A patch of protein surface made mostly of loops poses an awkward chemical problem. Exposed backbone, charged side chains and nonpolar rings lie close together, and a binder must cover the rings without leaving a polar group buried and unpartnered. Here the patch belongs to the 1,6-anhydro-N-acetylmuramyl-L-alanine amidase AmpD from Aeromonadales, and the binder is an antibody Fv. The structures and binding effects described, however plausible, come from computation and not from measurement.

Target sequence: MRIVAGWMEGVRQVPTPFFNARKKPFNISLIVIHGISLPPGIFGGHYIDDLFTGTLDKNADPYFAGIYKLEVSTHLFINRQGIITQYVSFLDRAWHAGRSAYNGEVECNDFSVGIELEGTDFEAYTDKQYQSLNAAVKALRRTYPQIQNRIAGHSDIAPGRKTDPGPFFDFSKLSPDF

Starting heavy and light chains: VH: EVQLQQSGPVLVKPGASVKISCKASGYDFTSFRMHWVRQSNGKSLEWIGRIEPLIGHTSYKHNFKDKASLTVDKSSSTAYMELHSLTSEDSAVYYCARYFLDYWGQGTTLTVSS VL: QAVVTQESALTTSPGETVTLTCRSSTGAITESKGVNWVQEKPDHLFTGLIAGNKKRLPGVPARFSGSLIGDKAALTITGAQTEDEAIYFCALIEGQKFVFGGGTKLTVL

A model of the two together, with the target as the first chain:
């Protein structure tokens, strides 16, 4: 896969207004792995797009009444079938990490790429998701070499605040830079 | 830095109710589900139920559905378990435990004396 | 409901490698349906060790590892130490509920 002007070629693209400028757009040096399902534990449909574009219907599920006003986004989303959607240019700051730190570097949104995997904390992610994730990570490392092996879960950068991608996400299934 | 501090030991008579507290500190209380577990005879562990602190949703093991009631107070970061209609068979040590059982309270000994 | 089976007791010596196992009556423990491992030390001191079969929890010594061996989950202590003498529980994750095994008493002599 190629990345052109911060957009991954050949993937589904759904631009969101939920982004702003990075302080240092040439300093992309971290990948943060997230997990999400909407409603919780339910896969498929359009609700992930709706959340990340600010169009989530508060009446579509009782859970959504508490979250529909959130202004959150991610760079990439990978569903259970391994289909990649991109919402924000990698050159722009997505709103995915919240209050966070990686190795003492705070505000991880400023220097990271967010990747959301469709899933729950309580079950494994699919082989198709790992295949797509590895392809995306390879393309990101090639385009933004400061990433290196700096890949963390949301729970690693926001310990005690976030739980995702959960204990069933297997970091050993990511290819290191061989 | 994560701590779960439980209320002290309780001695009650059969038929009473008791409310055990579990005060959480060192993390965002509403982001992690809370489980309750009992230990009988100092050996066997039995899952009682869990609560999602943000929204108050509960789930119970079927034999505890009418025995236990789980609640939270989000403003004080405290989880509660109320046990009803106590018998001597309810005498055990009761624990709160977070999420995937990563952090545990110190336990609350309940003695129901006939 | 599942019955979760563990060895009742094991004995090892300091420096030895020991493996504790966990089996479910309802089928194989897999990457998608797994267990947590919990340690109980004297005076009811419970600590989580492993989540979701393999994830070592923060602050847990590197000598503790979780794995799958055939249809069972396993907890391996590589280079056991005297402070590892404890009871170890396997907690099967079942529909966001837990089913505990009977616990394995590990003696380190």
């Amino acid at each position: 896969m190629r990345i052109v002007a911060g957009w991954m070629e050949g993937v589904r693209q759904v631009p969101t207004p939920f982004f702003n400028a990075r302080k240092k757009p040439f300093n992309i040096s971290l990948i943060v792995i997230h997990g999400i399902s909407l409603p919780p534990g339910i896969f498929g449909g359009h609700y992930i797009d709706d959340l990340f574009t600010g169009t989530l219907d508060k009446n579509a599920d009782p859970y959504f009444a508490g979250i529909y006003k959130l202004e959150v986004s991610t760079h990439l989303f990978i569903n259970r079938q391994g289909i990649i959607t991109q919402y924000v240019s990698f050159l722009d700051r997505a709103w995915h990490a919240g209050r966070s730190a990686y190795n003492g570097e705070v505000e991880c949104n400023d220097f990271s790429v967010g990747i959301e995997l469709e899933g729950t904390d309580f079950e494994a992610y699919t082989d198709k998701q790992y295949q797509s994730l590895n392809a995306a990570v390879k393309a990101l490392r090639r385009t933004y070499p400061q990433i290196q092996n700096r890949i963390a879960g949301h729970s690693d950068i926001a310990p005690g605040r976030k739980t995702d991608p959960g204990p069933f996400f297997d970091f050993s299934k990511l290819s290191p830079d061989f | 830095e994560v701590q779960l501090q439980q209320s002290g030991p309780v001695l009650v008579k059969p038929g009473a109710s008791v409310k055990i507290s579990c005060k959480a500190s060192g993390y965002d209380f509403t982001s992690f589900r809370m489980h309750w577990v009992r230990q009988s005879n100092g050996k066997s562990l039995e899952w009682i139920g869990r609560i999602e602190p943000l929204i108050g949703h509960t789930s119970y093991k079927h034999n505890f559905k009418d025995k236990a009631s789980l609640t939270v107070d989000k403003s004080s970061s405290t989880a509660y378990m109320e046990l009803h209609s106590l018998t001597s068979e309810d005498s055990a040590v009761y624990y709160c435990a977070r999420y995937f059982l990563d952090y545990w309270g110190q336990g609350t000994t309940l003695t129901v004396s006939s | 409901q599942a019955v979760v089976t563990q060895e009742s007791a094991l004995t090892t010596s300091p420096g030895e490698t020991v493996t504790l196992t966990c089996r479910s009556s309802t089928g194989a423990i897999t990457e998608s349906k797994g267990v947590n491992w919990v340690q109980e030390k004297p005076d009811h001191l419970f600590t989580g060790l492993i989540a979701g079969n393999k994830k070592r929890l923060p602050g847990v010594p590197a000598r503790f590892s979780g794995s799958l061996i055939g249809d069972k989950a396993a907890l391996t202590i590589t280079g056991a130490q005297t402070e590892d003498e404890a009871i170890y529980f396997c907690a099967l994750i079942e529909g966001q509920k837990f089913v505990f095994g009977g616990g394995t008493k590990l003696t380190v002599l």

Numbering runs sequentially along each chain and follows no antibody scheme. Binder residues are called heavy or light, and all others belong to the target. Initially, heavy CDR-H1 lies along Gly160, Arg161 and Thr163, while CDR-H3 meets Asp121 and, together with the light chain, the rings of Phe122, Pro167 and Phe168. This starting design is the current lead until another surpasses it.

The interface after heavy R33K is predicted to be about as stable as before. Heavy Arg33, in CDR-H1, rests against Phe122, whereas the lysine keeps the positive charge but finds no lasting partner. The arginine's contact therefore seems to contribute little. With nothing gained, the current lead stays.

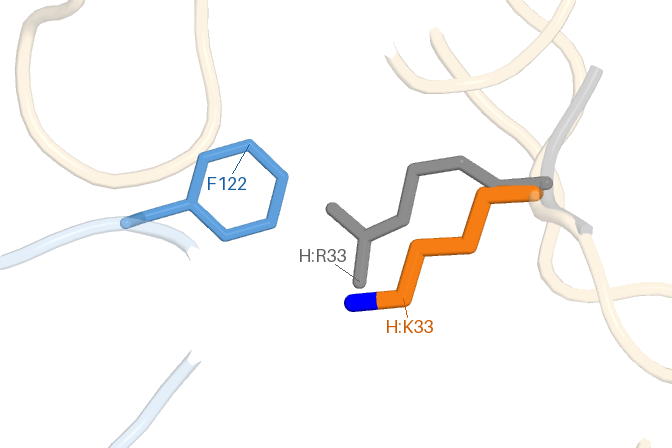
Heavy R33K beside target Phe122, with the old side chain gray, the new one orange and target residues blue, as in all the close-ups. Here and below, any dashes link polar atoms that lie close in one sampled model; only those that persist from model to model count as bonds in the text.

If heavy R33Y, heavy Y99R and light A51M go ahead together, the current lead is expected to remain by far the better binder. In the lead, heavy Arg33 touches Phe122, heavy Tyr99 of CDR-H3 hydrogen-bonds to Asp121 and leans on Thr163, and light Ala51, a framework residue, meets Pro167. The variant cannot be placed reliably on the target. An arginine might seem a natural partner for Asp121, but its effect cannot be separated from those of the other changes.

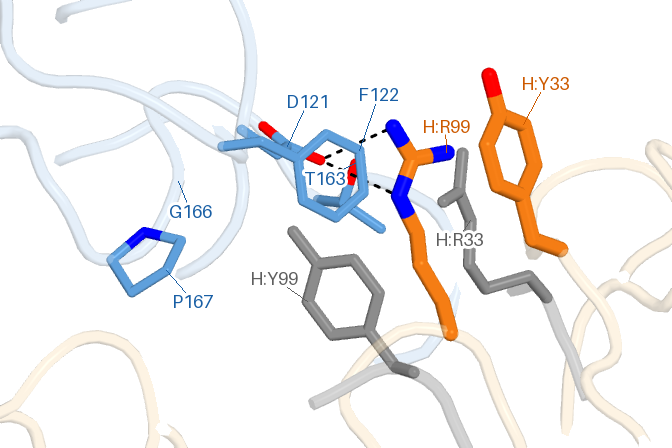
Heavy Y99R and R33Y with target Asp121, Phe122, Thr163, Gly166 and Pro167.

Where heavy F100L is made, predicted affinity slips. Heavy Phe100, in CDR-H3, reaches Asp121, Phe122, Pro167 and Phe168. Leucine retains Phe122 and Pro167 but loses the others, and a new contact between heavy Asp28 and Arg161 does not make up the difference. Nonpolar character alone appears insufficient here, probably because a broad, flat ring is needed to span this surface.

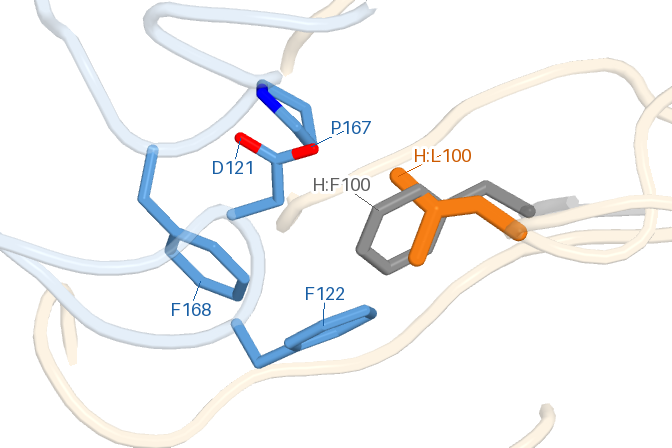
Heavy F100L among target Asp121, Phe122, Pro167 and Phe168.

The modelled interface after light A51D is far less stable. Alanine and aspartate both lie against Pro167, so the contact persists while its chemistry alters. A proline ring offers a carboxylate no hydrogen-bond donor, and the likely cost is that of stripping water from a charge without compensation.

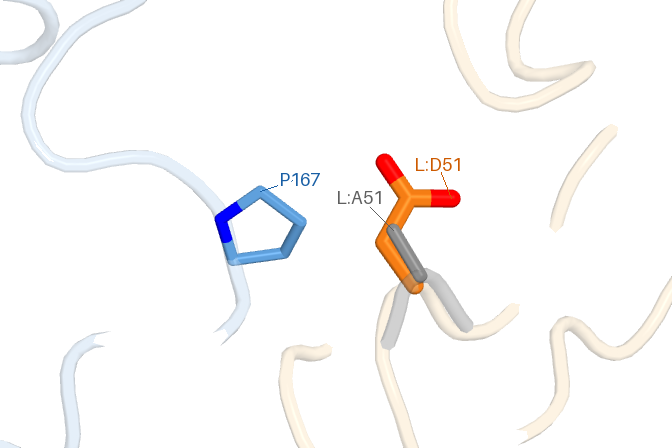
Light A51D next to target Pro167.

Should light G52S go ahead, the current lead is predicted to remain the better binder. Light Gly52, in CDR-L2, only grazes Pro167 and Phe168. Serine engages both more fully, and heavy Tyr99 also comes to touch Pro167. The added contact brings no benefit, perhaps because a polar side chain is pressed against nonpolar rings or because the loop needs the backbone freedom of glycine.

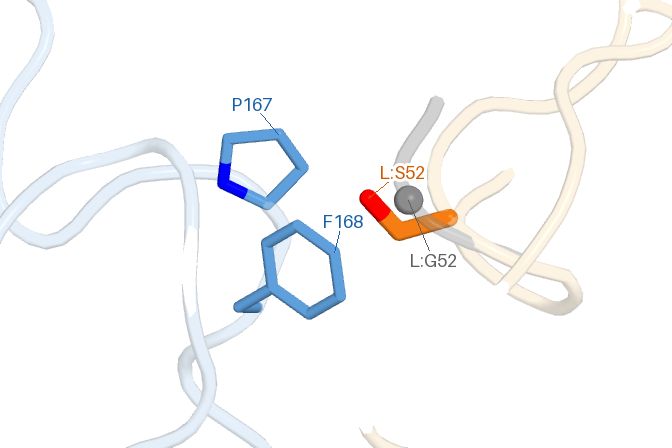
Light G52S with target Pro167 and Phe168.

With heavy Y27A, computed affinity falls steeply. Heavy Tyr27, in CDR-H1, lies against Gly160, whose lack of a side chain lets a ring approach the backbone closely. With alanine, no dependable bound arrangement emerges. The tyrosine may both cover this backbone and brace the loop whose residues heavy Asp28 and heavy Ser31 hydrogen-bond to the main chain of Gly160 and Arg161, respectively.

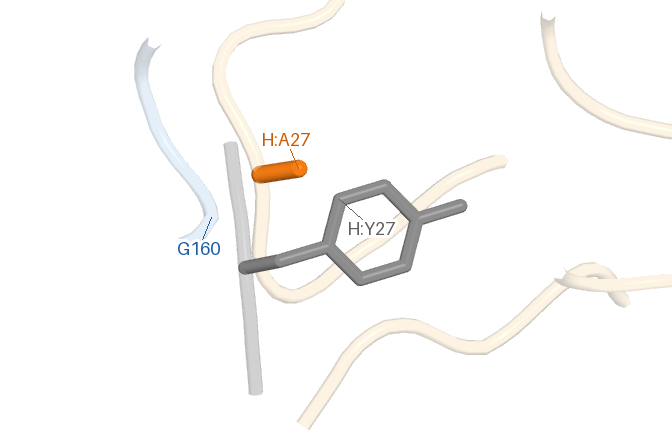
Heavy Y27A beside target Gly160.

The interface after light E31L, S32L and Q96V is predicted to be much less stable. In CDR-L1, light Glu31 forms a salt bridge with Lys173, though it also sits near the like charge of Asp170, and light Ser32 brushes Phe122, Glu123 and Ala124. Light Gln96, in CDR-L3, has no regular partner. Once all three are nonpolar, the binder's position becomes uncertain. Loss of the salt bridge or crowding could be responsible, but no single change is isolated.

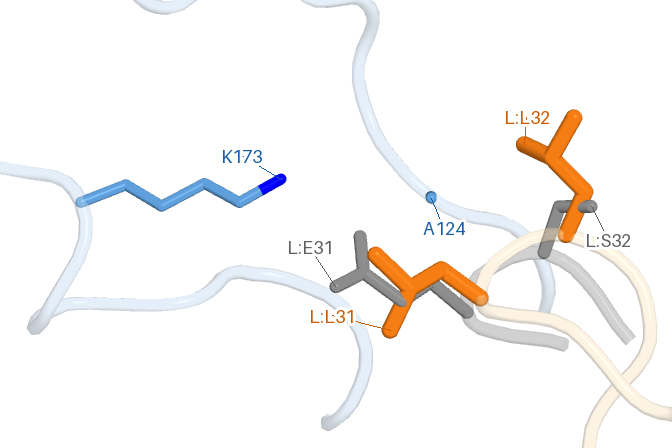
Light E31L and S32L with target Ala124 and Lys173.

If heavy D28I, heavy R33H and light I93V go ahead, the current lead is outperformed in the prediction. Heavy Ile28 preserves the backbone-to-backbone hydrogen bond that the aspartate makes with Gly160, and adds nonpolar contact with Gly160 and Arg161. Heavy Ser31 also settles against Arg161. Heavy His33 does not steadily keep the arginine's contact with Phe122, while light Val93, in CDR-L3, touches Phe122 as well as the Phe168 that isoleucine reaches. Closer fit in both regions is a reasonable explanation, although the credit cannot be divided. All three changes are carried forward in the new lead.

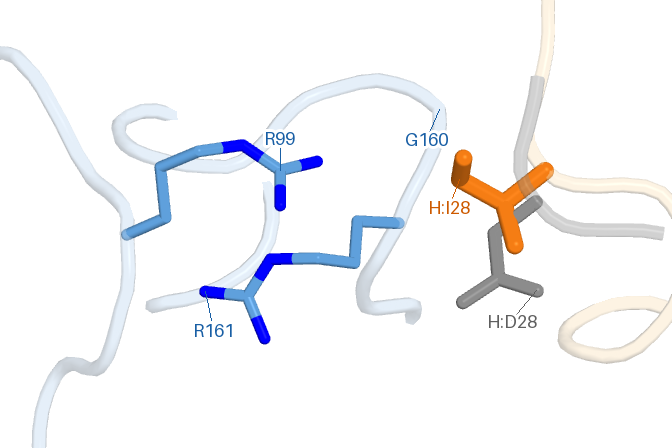
Heavy D28I with target Arg99, Gly160 and Arg161.

Where light G34Y is made, expected affinity drops sharply. Light Gly34, in CDR-L1, makes only glancing contact with Phe168, and the tyrosine variant yields no trustworthy model of the complex. What looks like room for an aromatic partner may be too tight for one, or the loop may depend on glycine for its shape.

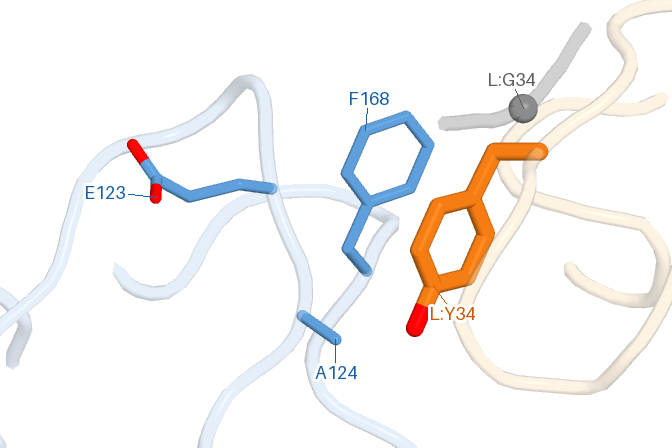
Light G34Y near target Glu123, Ala124 and Phe168.

After light G52N, the computed interface is far less stable. The glycine's faint contact with Pro167 and Phe168 gives way to a complex with no well-defined geometry. Asparagine is larger than serine and also polar, so both results fit a position with little tolerance for a polar side chain beside these rings.

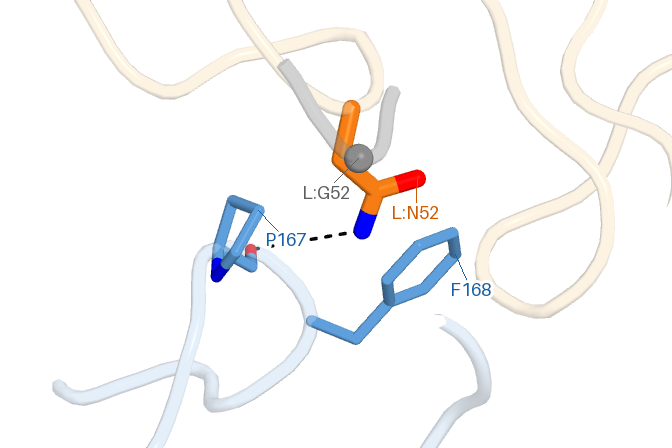
Light G52N with target Pro167 and Phe168.

If light G34I goes ahead, the current lead is expected to bind much the better of the two. Isoleucine replaces the glycine at the edge of Phe168, and the binder again lacks a reliable placement. This side chain is neither aromatic nor polar, which points to bulk or backbone constraint as the difficulty it shares with tyrosine.

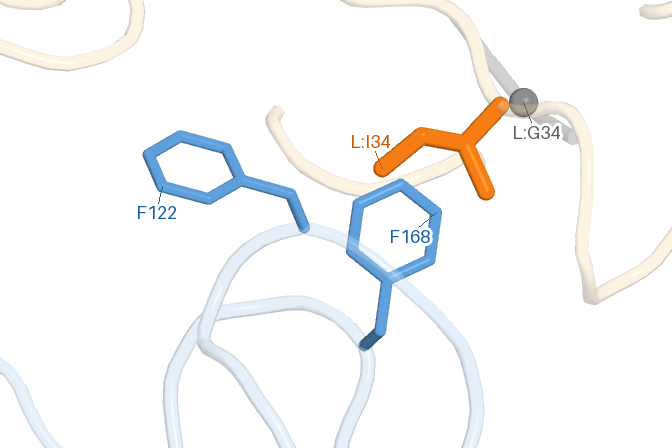
Light G34I, laid onto the earlier design's pose, with target Phe122 and Phe168.

With light G34F, predicted affinity falls a long way. Phenylalanine does reach Ala124 and Phe168, well beyond the glycine's slight touch, and heavy Phe100 gains contact with Phe168. However, heavy Ser31 and heavy Phe32 lose their close fit against Arg161, and heavy Tyr99 parts from Phe122. The ring seems to be accommodated by shifting the binder, so that a local gain disturbs the heavy chain's grip.

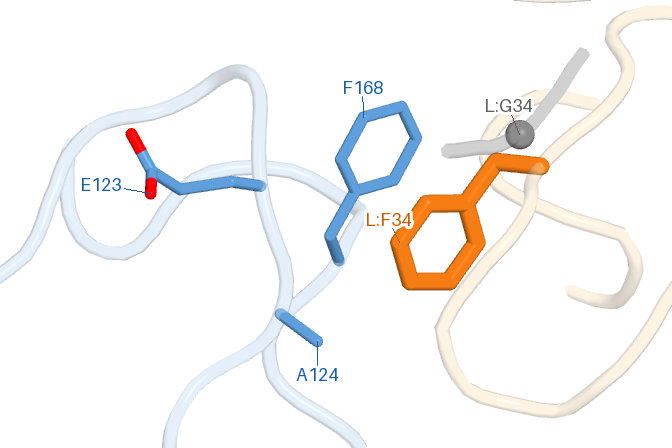
Light G34F with target Glu123, Ala124 and Phe168.

The interface after heavy H57R is predicted to be more stable. Neither histidine nor arginine at this CDR-H2 position touches the target consistently, so the contacts do not explain the gain. Longer-range electrostatics or an effect on the loop is conceivable. The change is kept, and this design becomes the current lead.

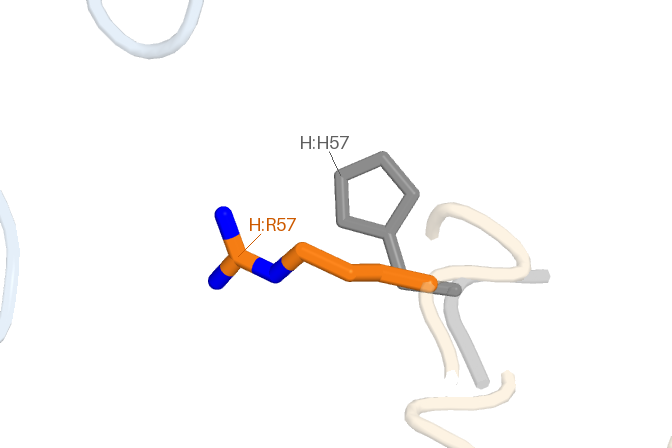
Heavy H57R, with no target residue close enough to be drawn.

Should light A51I, K55W and G95I go ahead, the current lead remains by far the stronger predicted binder. Light Ala51 and light Lys55, the latter in CDR-L2, both rest on Pro167, while light Gly95 of CDR-L3 skims Phe122. With all three enlarged, no convincing complex is found. Crowding around the target's rings is plausible, though it cannot be assigned to one position.

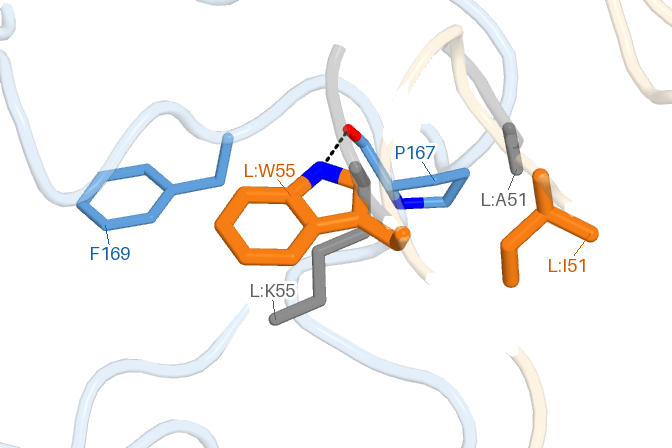
Light K55W and A51I with target Pro167 and Phe169.

Where heavy Y99H is made, modelled affinity climbs. In the lead, heavy Tyr99 hydrogen-bonds to Asp121 and lies against that residue, Phe122 and Thr163. Histidine keeps the hydrogen bond and the contacts with Phe122 and Thr163, but no longer presses on the aspartate. Heavy Ile55, in CDR-H2, newly meets the helical residue Tyr63. A smaller ring that still donates a hydrogen bond may let the binder seat more comfortably. This design becomes the current lead.

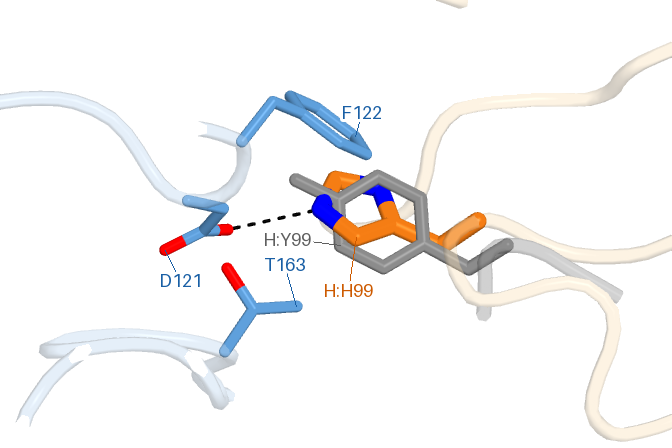
Heavy Y99H with target Asp121, Phe122 and Thr163.

The interface after heavy Y27N, heavy R57Y and light S32L is computed to be far less stable. In the lead, heavy Tyr27 covers Gly160, while heavy Arg57 and light Ser32 just brush Pro40 and Ala124, respectively. The variant has no dependable binding geometry. Loss of the ring at heavy 27 echoes the alanine result, but either accompanying change could contribute.

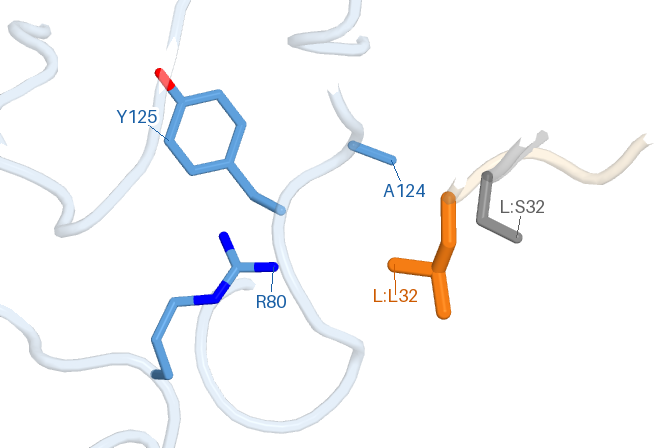
Light S32L with target Arg80, Ala124 and Tyr125.

The best design overall carries heavy D28I, R33H, H57R and Y99H together with light I93V. It is predicted to bind far better than the start, and its interface is modelled with confidence.

Best design: VH: EVQLQQSGPVLVKPGASVKISCKASGYIFTSFHMHWVRQSNGKSLEWIGRIEPLIGRTSYKHNFKDKASLTVDKSSSTAYMELHSLTSEDSAVYYCARHFLDYWGQGTTLTVSS VL: QAVVTQESALTTSPGETVTLTCRSSTGAITESKGVNWVQEKPDHLFTGLIAGNKKRLPGVPARFSGSLIGDKAALTITGAQTEDEAIYFCALVEGQKFVFGGGTKLTVL

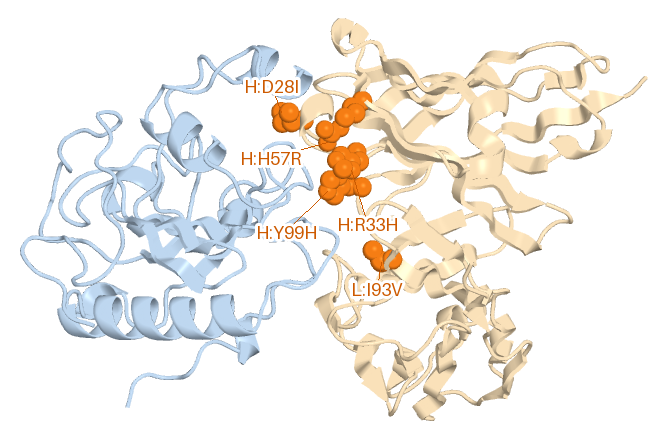
The whole final complex, with the target pale blue, the binder pale orange and the side chains that differ from the start as orange spheres.

For this target, the predictions favor a binder that follows the backbone of Gly160 and Arg161 closely. That means a tyrosine ring at heavy 27, hydrogen bonds from heavy 28 and heavy Ser31, and nonpolar cover from heavy Phe32. Isoleucine at heavy 28 adds to that cover, although it is tested only alongside other changes. At the centre, they favor a compact hydrogen-bonding ring at heavy 99, where histidine meets Asp121, and phenylalanine over leucine at heavy 100, spanning Phe122 and Pro167. In the best design, heavy His33, light Val93 and light Gln96 also touch Phe122, the valine reaches Phe168, and heavy Ile55 meets Tyr63. Arginine is preferred to histidine at heavy 57, for reasons that remain unclear.

Where the light chain approaches Pro167 and Phe168, the predictions favor small residues: alanine at light 51 and glycine at light 34 and 52. They weigh against an acidic group facing Pro167, polar side chains at light 52, bulk at light 34 and loss of the rings at heavy 27 or 100. Added contact appears useful only when it suits the local chemistry and leaves the heavy chain's hold intact.